# Reading the interface of a minibinder for a Deinococcus repeat protein

Target, a Deinococcus tetratricopeptide repeat domain protein (possibly just one domain of it): MTPLFVLTSLVRLRAEWGKTPGVPVPVMLRSKIFAFLGQLAKATEAVEQVHAFAVQARDARTSADRRAALDALERAALALGGTP

Starting design, a 94-residue minibinder: SEETEEEKEEKKELLEFLKEQMKEIFAKNPELKRVFEKFGIDEFLKAKTEEEFQKVIKKMLSDPEIREVAAENPKGFAKILFILAVQFSISKDS

A model of the two together, with the target as the first chain:
């Protein structure tokens, strides 16, 4: 099991954890885990947009469409650093 | 703000794994390696705040050569950025 798979599994566990009552979670670790999972989810969403716009740039038929896709890619990539 | 020794070790192992994943992608994608090394993986690793990380991204994506590589290899480019973003999330000041 790779650490990247572990990170993805942690996002899924967060979603399933809310459905599994009775499992104790240490209070200190709970807040750190949720903050990290929140950042991972934001990074995942932003990178999916980066990939989509990169594909759009690859498939663009005009220079204007390619430039517009790459400009959109830049905006999506800026979300990786957090919310403005 | 205080980390346990177990948290520090897990963090270190994850950072090393991500570094290895990036090396594997670069080995298979020499143009990707060239542009990210030219611009500076080091600049991403030095960023400790969200503002610093955003400045590095903006500076990188103003470079036409890097933009062209993103269009030529969307999946590889996206994977490298994801790895860098996760490394940042692990390492940033809170």
């Amino acid at each position: 099991m790779t650490p990247l798979f572990v990170l993805t599994s942690l996002v899924r566990l967060r979603a399933e954890w809310g459905k599994t009552p009775g499992v104790p979670v240490p209070v200190m670790l709970r807040s750190k885990i949720f903050a990290f999972l929140g950042q991972l989810a934001k990074a995942t969403e932003a990178v999916e947009q980066v990939h989509a716009f990169a594909v759009q740039a690859r498939d663009a038929r005009t220079s204007a469409d390619r430039r517009a896709a790459l400009d959109a890619l830049e905006r999506a990539a800026l979300a990786l650093g957090g919310t403005p | 703000s205080e980390e346990t020794e177990e948290e520090k070790e897990e963090k270190k192992e994850l950072l090393e794994f991500l570094k290895e994943q990036m090396k594997e992608i670069f080995a298979k994608n020499p143009e990707l390696k060239r542009v990210f090394e030219k611009f500076g993986i080091d600049e991403f690793l030095k960023a400790k705040t969200e503002e610093e990380f955003q400045k590095v991204i903006k500076k990188m994506l103003s470079d036409p050569e890097i933009r062209e590589v993103a269009a030529e290899n969307p999946k590889g480019f996206a994977k490298i950025l994801f790895i860098l973003a996760v490394q940042f999330s692990i390492s940033k000041d809170s």

The site is a largely nonpolar helical surface of the target, including Phe36, Val47, Val50, Leu73 and Leu78, bordered by charged residues and the tail beginning at Gly81. The binder meets it mainly with helices 4, 5 and 6, while helix 1 lies to one side. All structures and binding changes here are computed, and none is measured in the lab.

Each design carries one binder edit and is compared with the running best, initially the starting design.

## The helical face and its margins

Problem: What does F77N, in binder helix 6, do?

Solution: It is predicted to weaken binding greatly. Phe77 rests against the target's Val50, and with asparagine the complex has no reliable placement. A small polar amide is probably a poor substitute for a ring covering a nonpolar side chain.

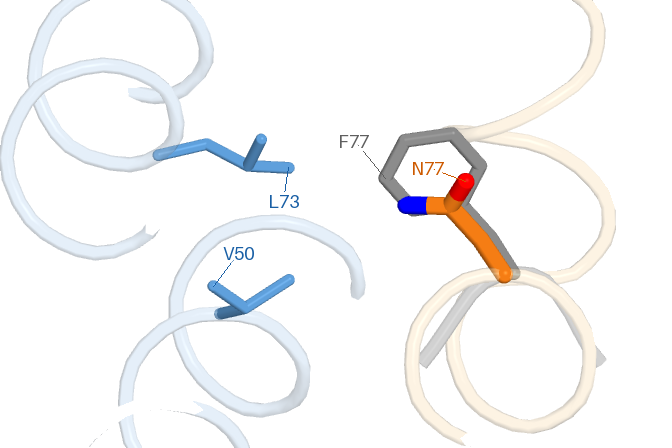
F77N overlaid on the earlier pose near Val50 and Leu73, with the old side chain gray, the new one orange and target residues blue. Here and below, any dashes link polar atoms that lie close in one sampled model; a bond that most other predictions lack is treated as absent in the text.

Problem: How does K58Y, in helix 4, fare?

Solution: The calculation strongly disfavors it. Lys58 only grazes the target's Glu74 and Leu78, yet tyrosine leaves the binding mode uncertain. Losing a flexible positive side chain near a glutamate may matter, as may the ring's bulk.

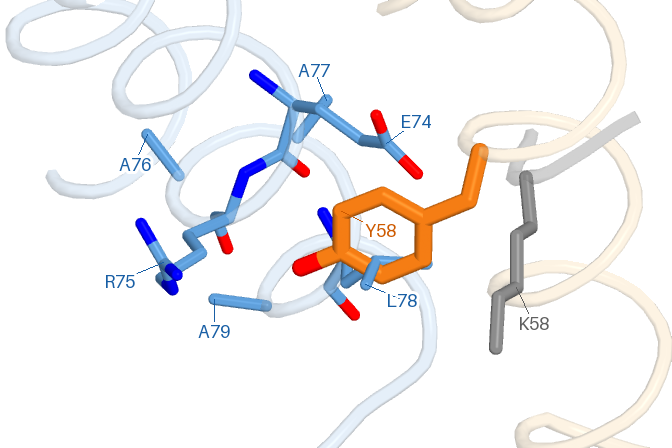
K58Y overlaid on the earlier pose, beside target residues Glu74 through Ala79.

Problem: What follows from E6F, in helix 1?

Solution: The predicted effect is positive. Glu6 has no lasting target contact, whereas Phe6 reaches the target's Leu29, plausibly covering a nonpolar loop residue. Binder Phe17 meanwhile loses the target's Leu4. E6F enters the running best.

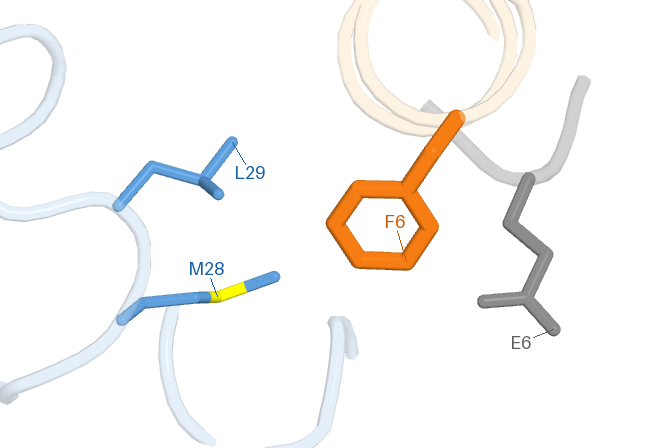
E6F with the target's Met28 and Leu29.

Problem: Does I83L, in helix 6, matter?

Solution: Predicted binding is essentially unchanged. Neither isoleucine nor leucine touches the target consistently, so exchanging these similar side chains has little to alter. The running best keeps Ile83.

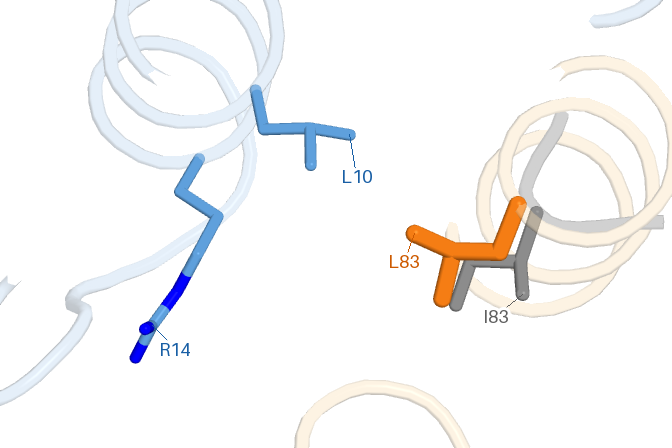
I83L with the target's Leu10 and Arg14.

Problem: What is the effect of S89I, late in helix 6?

Solution: The predicted effect is strongly negative. Ser89 just brushes the target's Gln39, and the isoleucine design cannot be placed with confidence. So faint a contact does not explain the result. Serine stays in the running best.

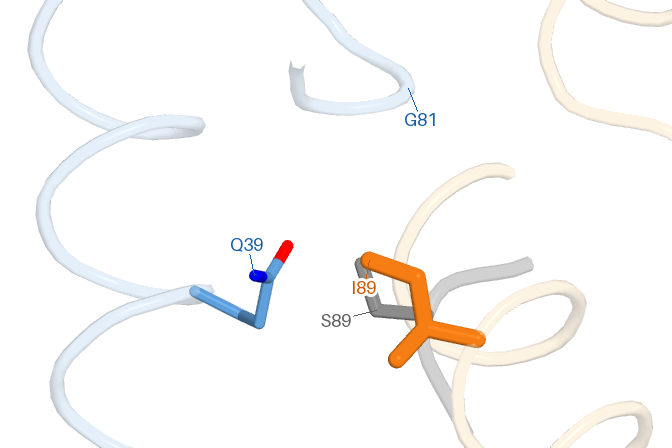
S89I overlaid on the earlier pose, with the target's Gln39 and Gly81.

Problem: What happens when F17Y adds a hydroxyl in helix 1?

Solution: The edit is heavily disfavored by the calculation. Neither Phe17 in the running best nor Tyr17 holds a steady target contact, but the binder shifts on the target. The hydroxyl might disturb the binder's own packing; the contacts offer no answer.

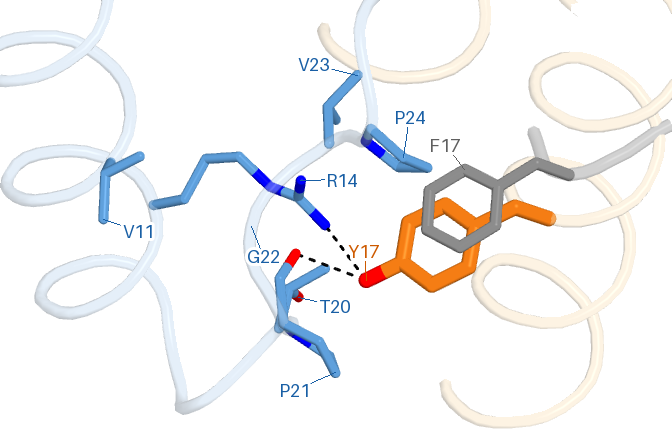
F17Y with target residues including Val11, Arg14 and Thr20 through Pro24.

## Nonpolar and charged patches

Problem: How does F82L, in helix 6, compare?

Solution: It is predicted to weaken binding. Phe82 lies against the target's Ala43 and Val47; leucine keeps both and adds Val6. Elsewhere, binder Ile57 gains the target's Leu80 and binder Lys58 loses Leu78. The broad ring may fill this patch better, so a longer list of neighbors need not mean a better fit.

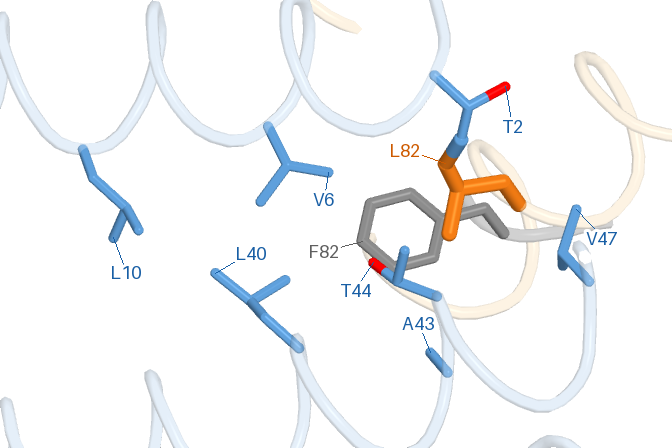
F82L among target residues including Val6, Leu40, Ala43, Thr44 and Val47.

Problem: What does R67M do in helix 5?

Solution: Predicted binding falls sharply. Arg67 leans on the target's Leu70 and forms salt bridges with Asp71 and Glu74, while the methionine design finds no dependable arrangement. Methionine offers a long nonpolar chain but no charge, which suggests that the salt bridges matter.

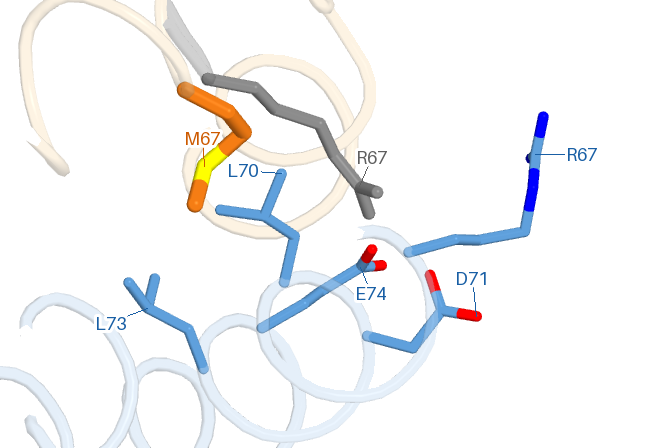
R67M overlaid on the earlier pose, with target residues including Leu70, Asp71 and Glu74.

Problem: How is F88Q, in helix 6, judged?

Solution: The calculation disfavors it by a wide margin. Phe88 covers the target's Gly81, and with glutamine the pose becomes doubtful. Glycine leaves its backbone open to a flat ring, a fit that a flexible polar side chain probably cannot reproduce.

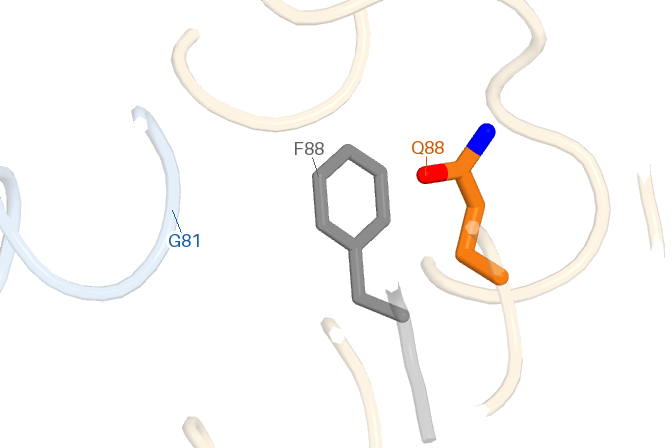
F88Q with the target's Gly81.

## Helix 1 and the start of helix 6

Problem: What comes of L18D, in helix 1?

Solution: Its predicted effect is very negative. Binder Leu18 meets the target's Leu10, but no trustworthy complex emerges with aspartate. Putting a charge in a nonpolar contact is likely costly, and aspartate also supports helices poorly.

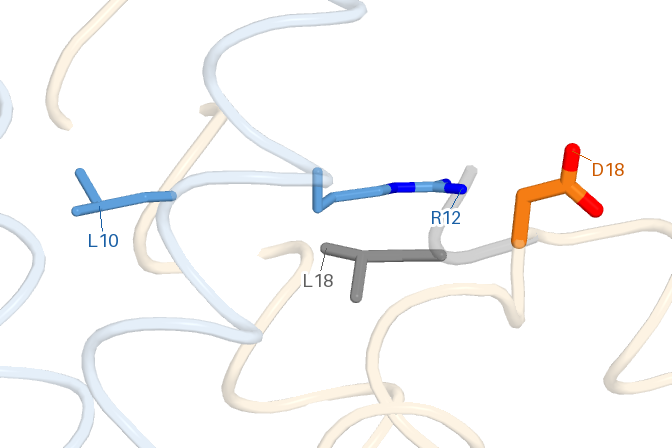
L18D with the target's Leu10 and Arg12.

Problem: What does the charge reversal K75E do in helix 6?

Solution: It is predicted to strengthen binding. Lys75 skims the target's His51, whereas Glu75 settles against Thr2. Binder Phe6 loses its contact with the target's Leu29. No new salt bridge appears, so the contacts explain the gain only partly. K75E joins E6F in the running best.

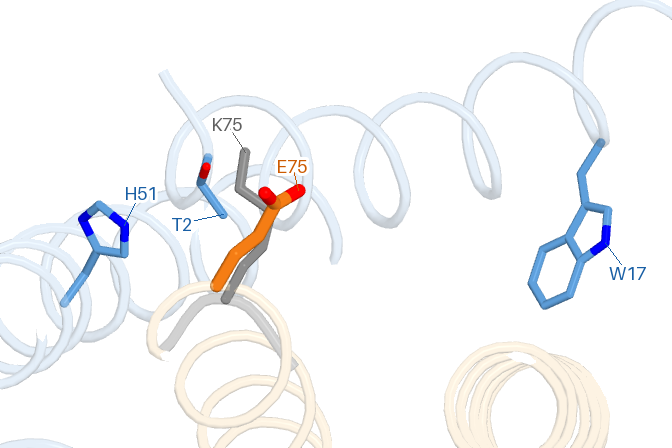
K75E with the target's Thr2, Trp17 and His51.

Problem: Where does L14D, in helix 1, leave the design?

Solution: The design is strongly disfavored by the calculation. In the running best, binder Leu14 touches the target's Phe36. Asp14 instead forms a salt bridge with the target's Arg14, and binder Ser89 gains Gln39. The ion pair apparently cannot repay the loss of nonpolar packing.

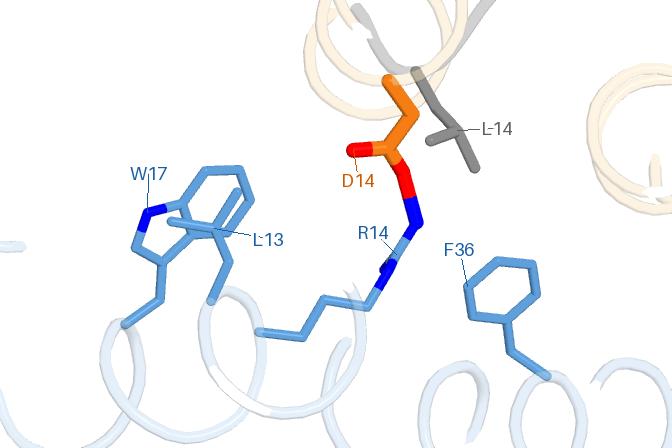
L14D with the target's Leu13, Arg14, Trp17 and Phe36.

## Helices 4 to 6 and the target's C-terminal half

Problem: How does K58R, in helix 4, fare?

Solution: The predicted effect is neutral, and lysine stays. Both side chains lie along the target's Leu78, although the pose moves and binder Val86 loses the target's Phe36. Taken with K58Y, this suggests that the position suits a long, flexible, positive residue.

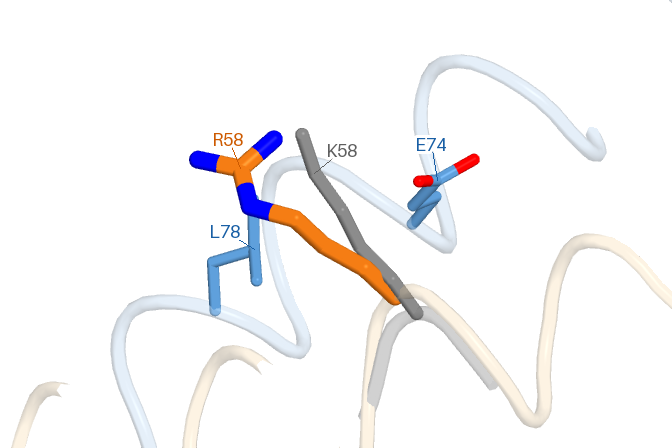
K58R with the target's Glu74 and Leu78.

Problem: What is the result of L61Y, in helix 4?

Solution: It is predicted to weaken binding severely. Leu61 nestles against the target's Leu73 and Glu74, and tyrosine leaves the docking unresolved. The space probably accepts a leucine but not a longer, rigid ring with a polar tip.

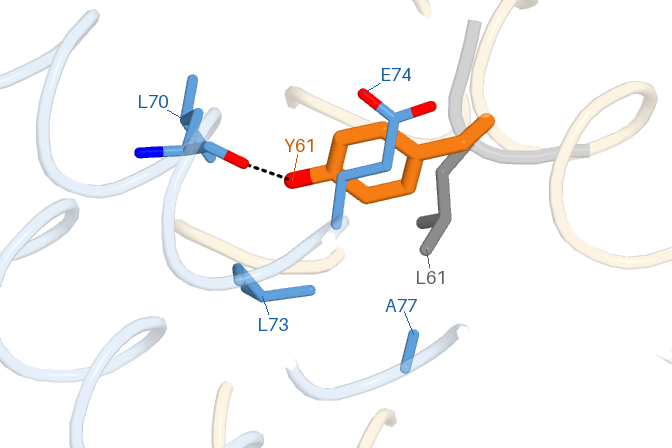
L61Y with the target's Leu70, Leu73, Glu74 and Ala77.

Problem: What does removing a methyl group with A70G do in helix 5?

Solution: The predicted effect is large and negative. Ala70 has only glancing contact with the target's Ala54 and Leu73, yet the glycine design lacks a credible pose. Glycine may loosen the helix that presents binder Arg67.

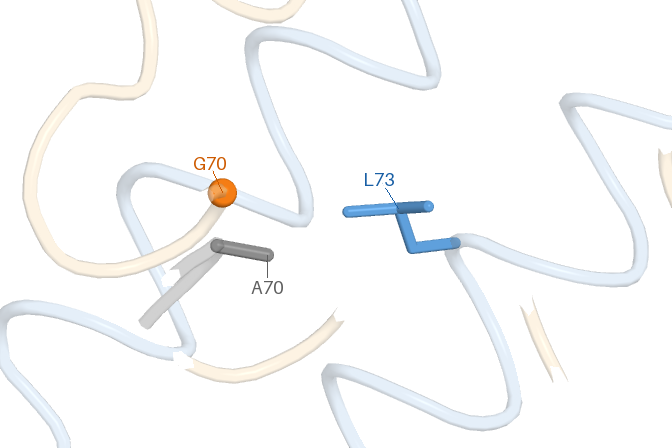
A70G with the target's Leu73.

Problem: And what does enlarging an alanine with A78L do in helix 6?

Solution: The calculation firmly disfavors it. Ala78 sits against the target's His51, and with leucine no convincing complex forms in the prediction. The helices likely approach too closely here for a larger side chain.

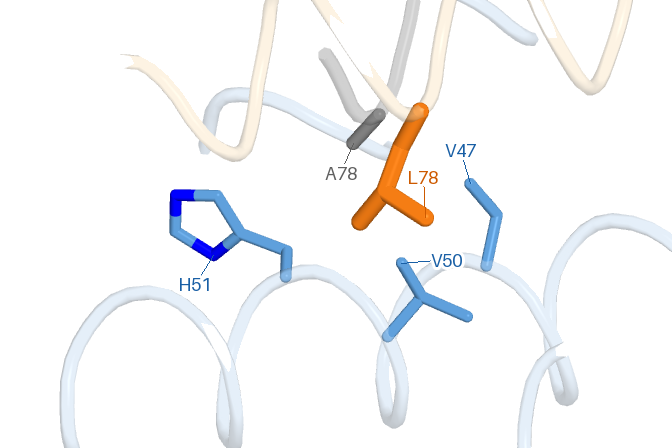
A78L overlaid on the earlier pose, with the target's Val47, Val50 and His51.

Problem: How does F53K, in helix 4, turn out?

Solution: Predicted binding stays about level, and the edit is not kept. Phe53 touches the target's Leu80 and Gly81; lysine retains only Gly81. As the pose shifts, binder Gln54 gains Gly81 and Ile57 gains Leu80, while binder Glu7, Ala85 and Val86 lose the target's Lys32, Leu80 and Phe36, respectively. Neighbors may be compensating for the missing ring.

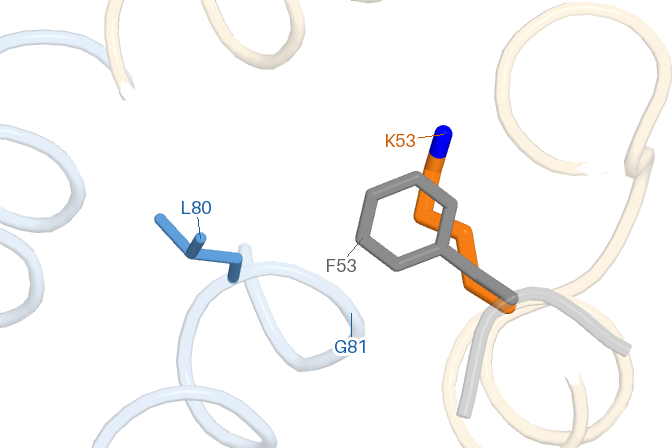
F53K with the target's Leu80 and Gly81.

Problem: What does S89I do now that the running best carries both E6F and K75E?

Solution: This time it is favored by the calculation. Ser89 has no steady partner, whereas Ile89 contacts the target's Phe36, Gln39 and Gly81, plausibly filling a gap with nonpolar bulk. The pose shifts: binder Glu50 gains the target's Thr83, binder Glu7 loses Lys32, and binder Leu14 and Val86 lose Phe36. The two S89I designs differ only by K75E, so the edit's predicted value depends on that background, for reasons the contacts leave unclear. S89I is kept.

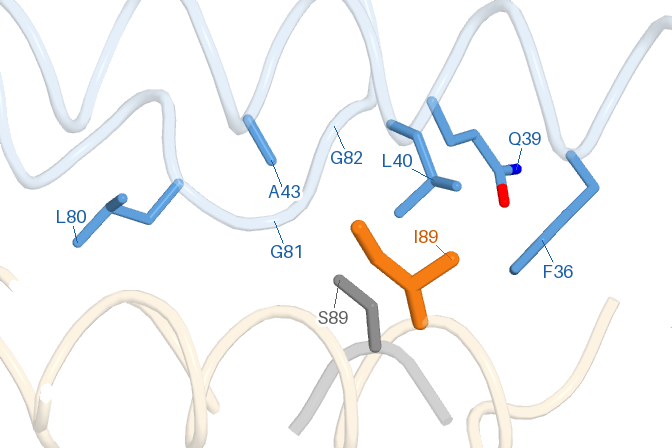
S89I with target residues including Phe36, Gln39, Leu40 and Gly81.

## The whole interface

The best design overall combines E6F, K75E and S89I. It has a confidently modelled interface and is predicted to bind far better than the starting design.

Final sequence: SEETEFEKEEKKELLEFLKEQMKEIFAKNPELKRVFEKFGIDEFLKAKTEEEFQKVIKKMLSDPEIREVAAENPEGFAKILFILAVQFIISKDS

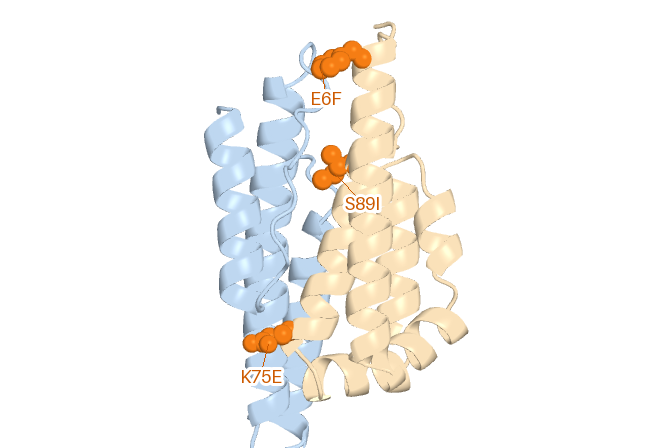
The final complex, with the target pale blue, the binder pale orange and side chains that differ from the start as orange spheres.

The predictions favor a binder that covers this target's nonpolar surface with closely sized side chains. Binder helix 6 carries much of the interface: aromatic rings at 77, 82 and 88 face the target's Val50, Val47 and Gly81, and a small residue at 78 faces His51. Isoleucine at 89 is favored beside the target's Phe36 when Glu75 is present. Phe6 and Glu75 each improve the prediction when introduced, though neither holds a steady target contact in the final model.

On helices 4 and 5, the predictions favor Arg67 against the target's Asp71 and Glu74, Leu61 against Leu73, alanine at 70, and lysine or arginine at 58 beside Leu78. Binder position 53 tolerates lysine, and 83 tolerates leucine.

The calculation argues against polar replacements for binder Phe77 and Phe88, aspartate in place of Leu14 or Leu18, and loss of the charge at 67. It also disfavors tyrosine at 17, 58 or 61, glycine at 70, extra bulk at 78 and a smaller side chain at 82.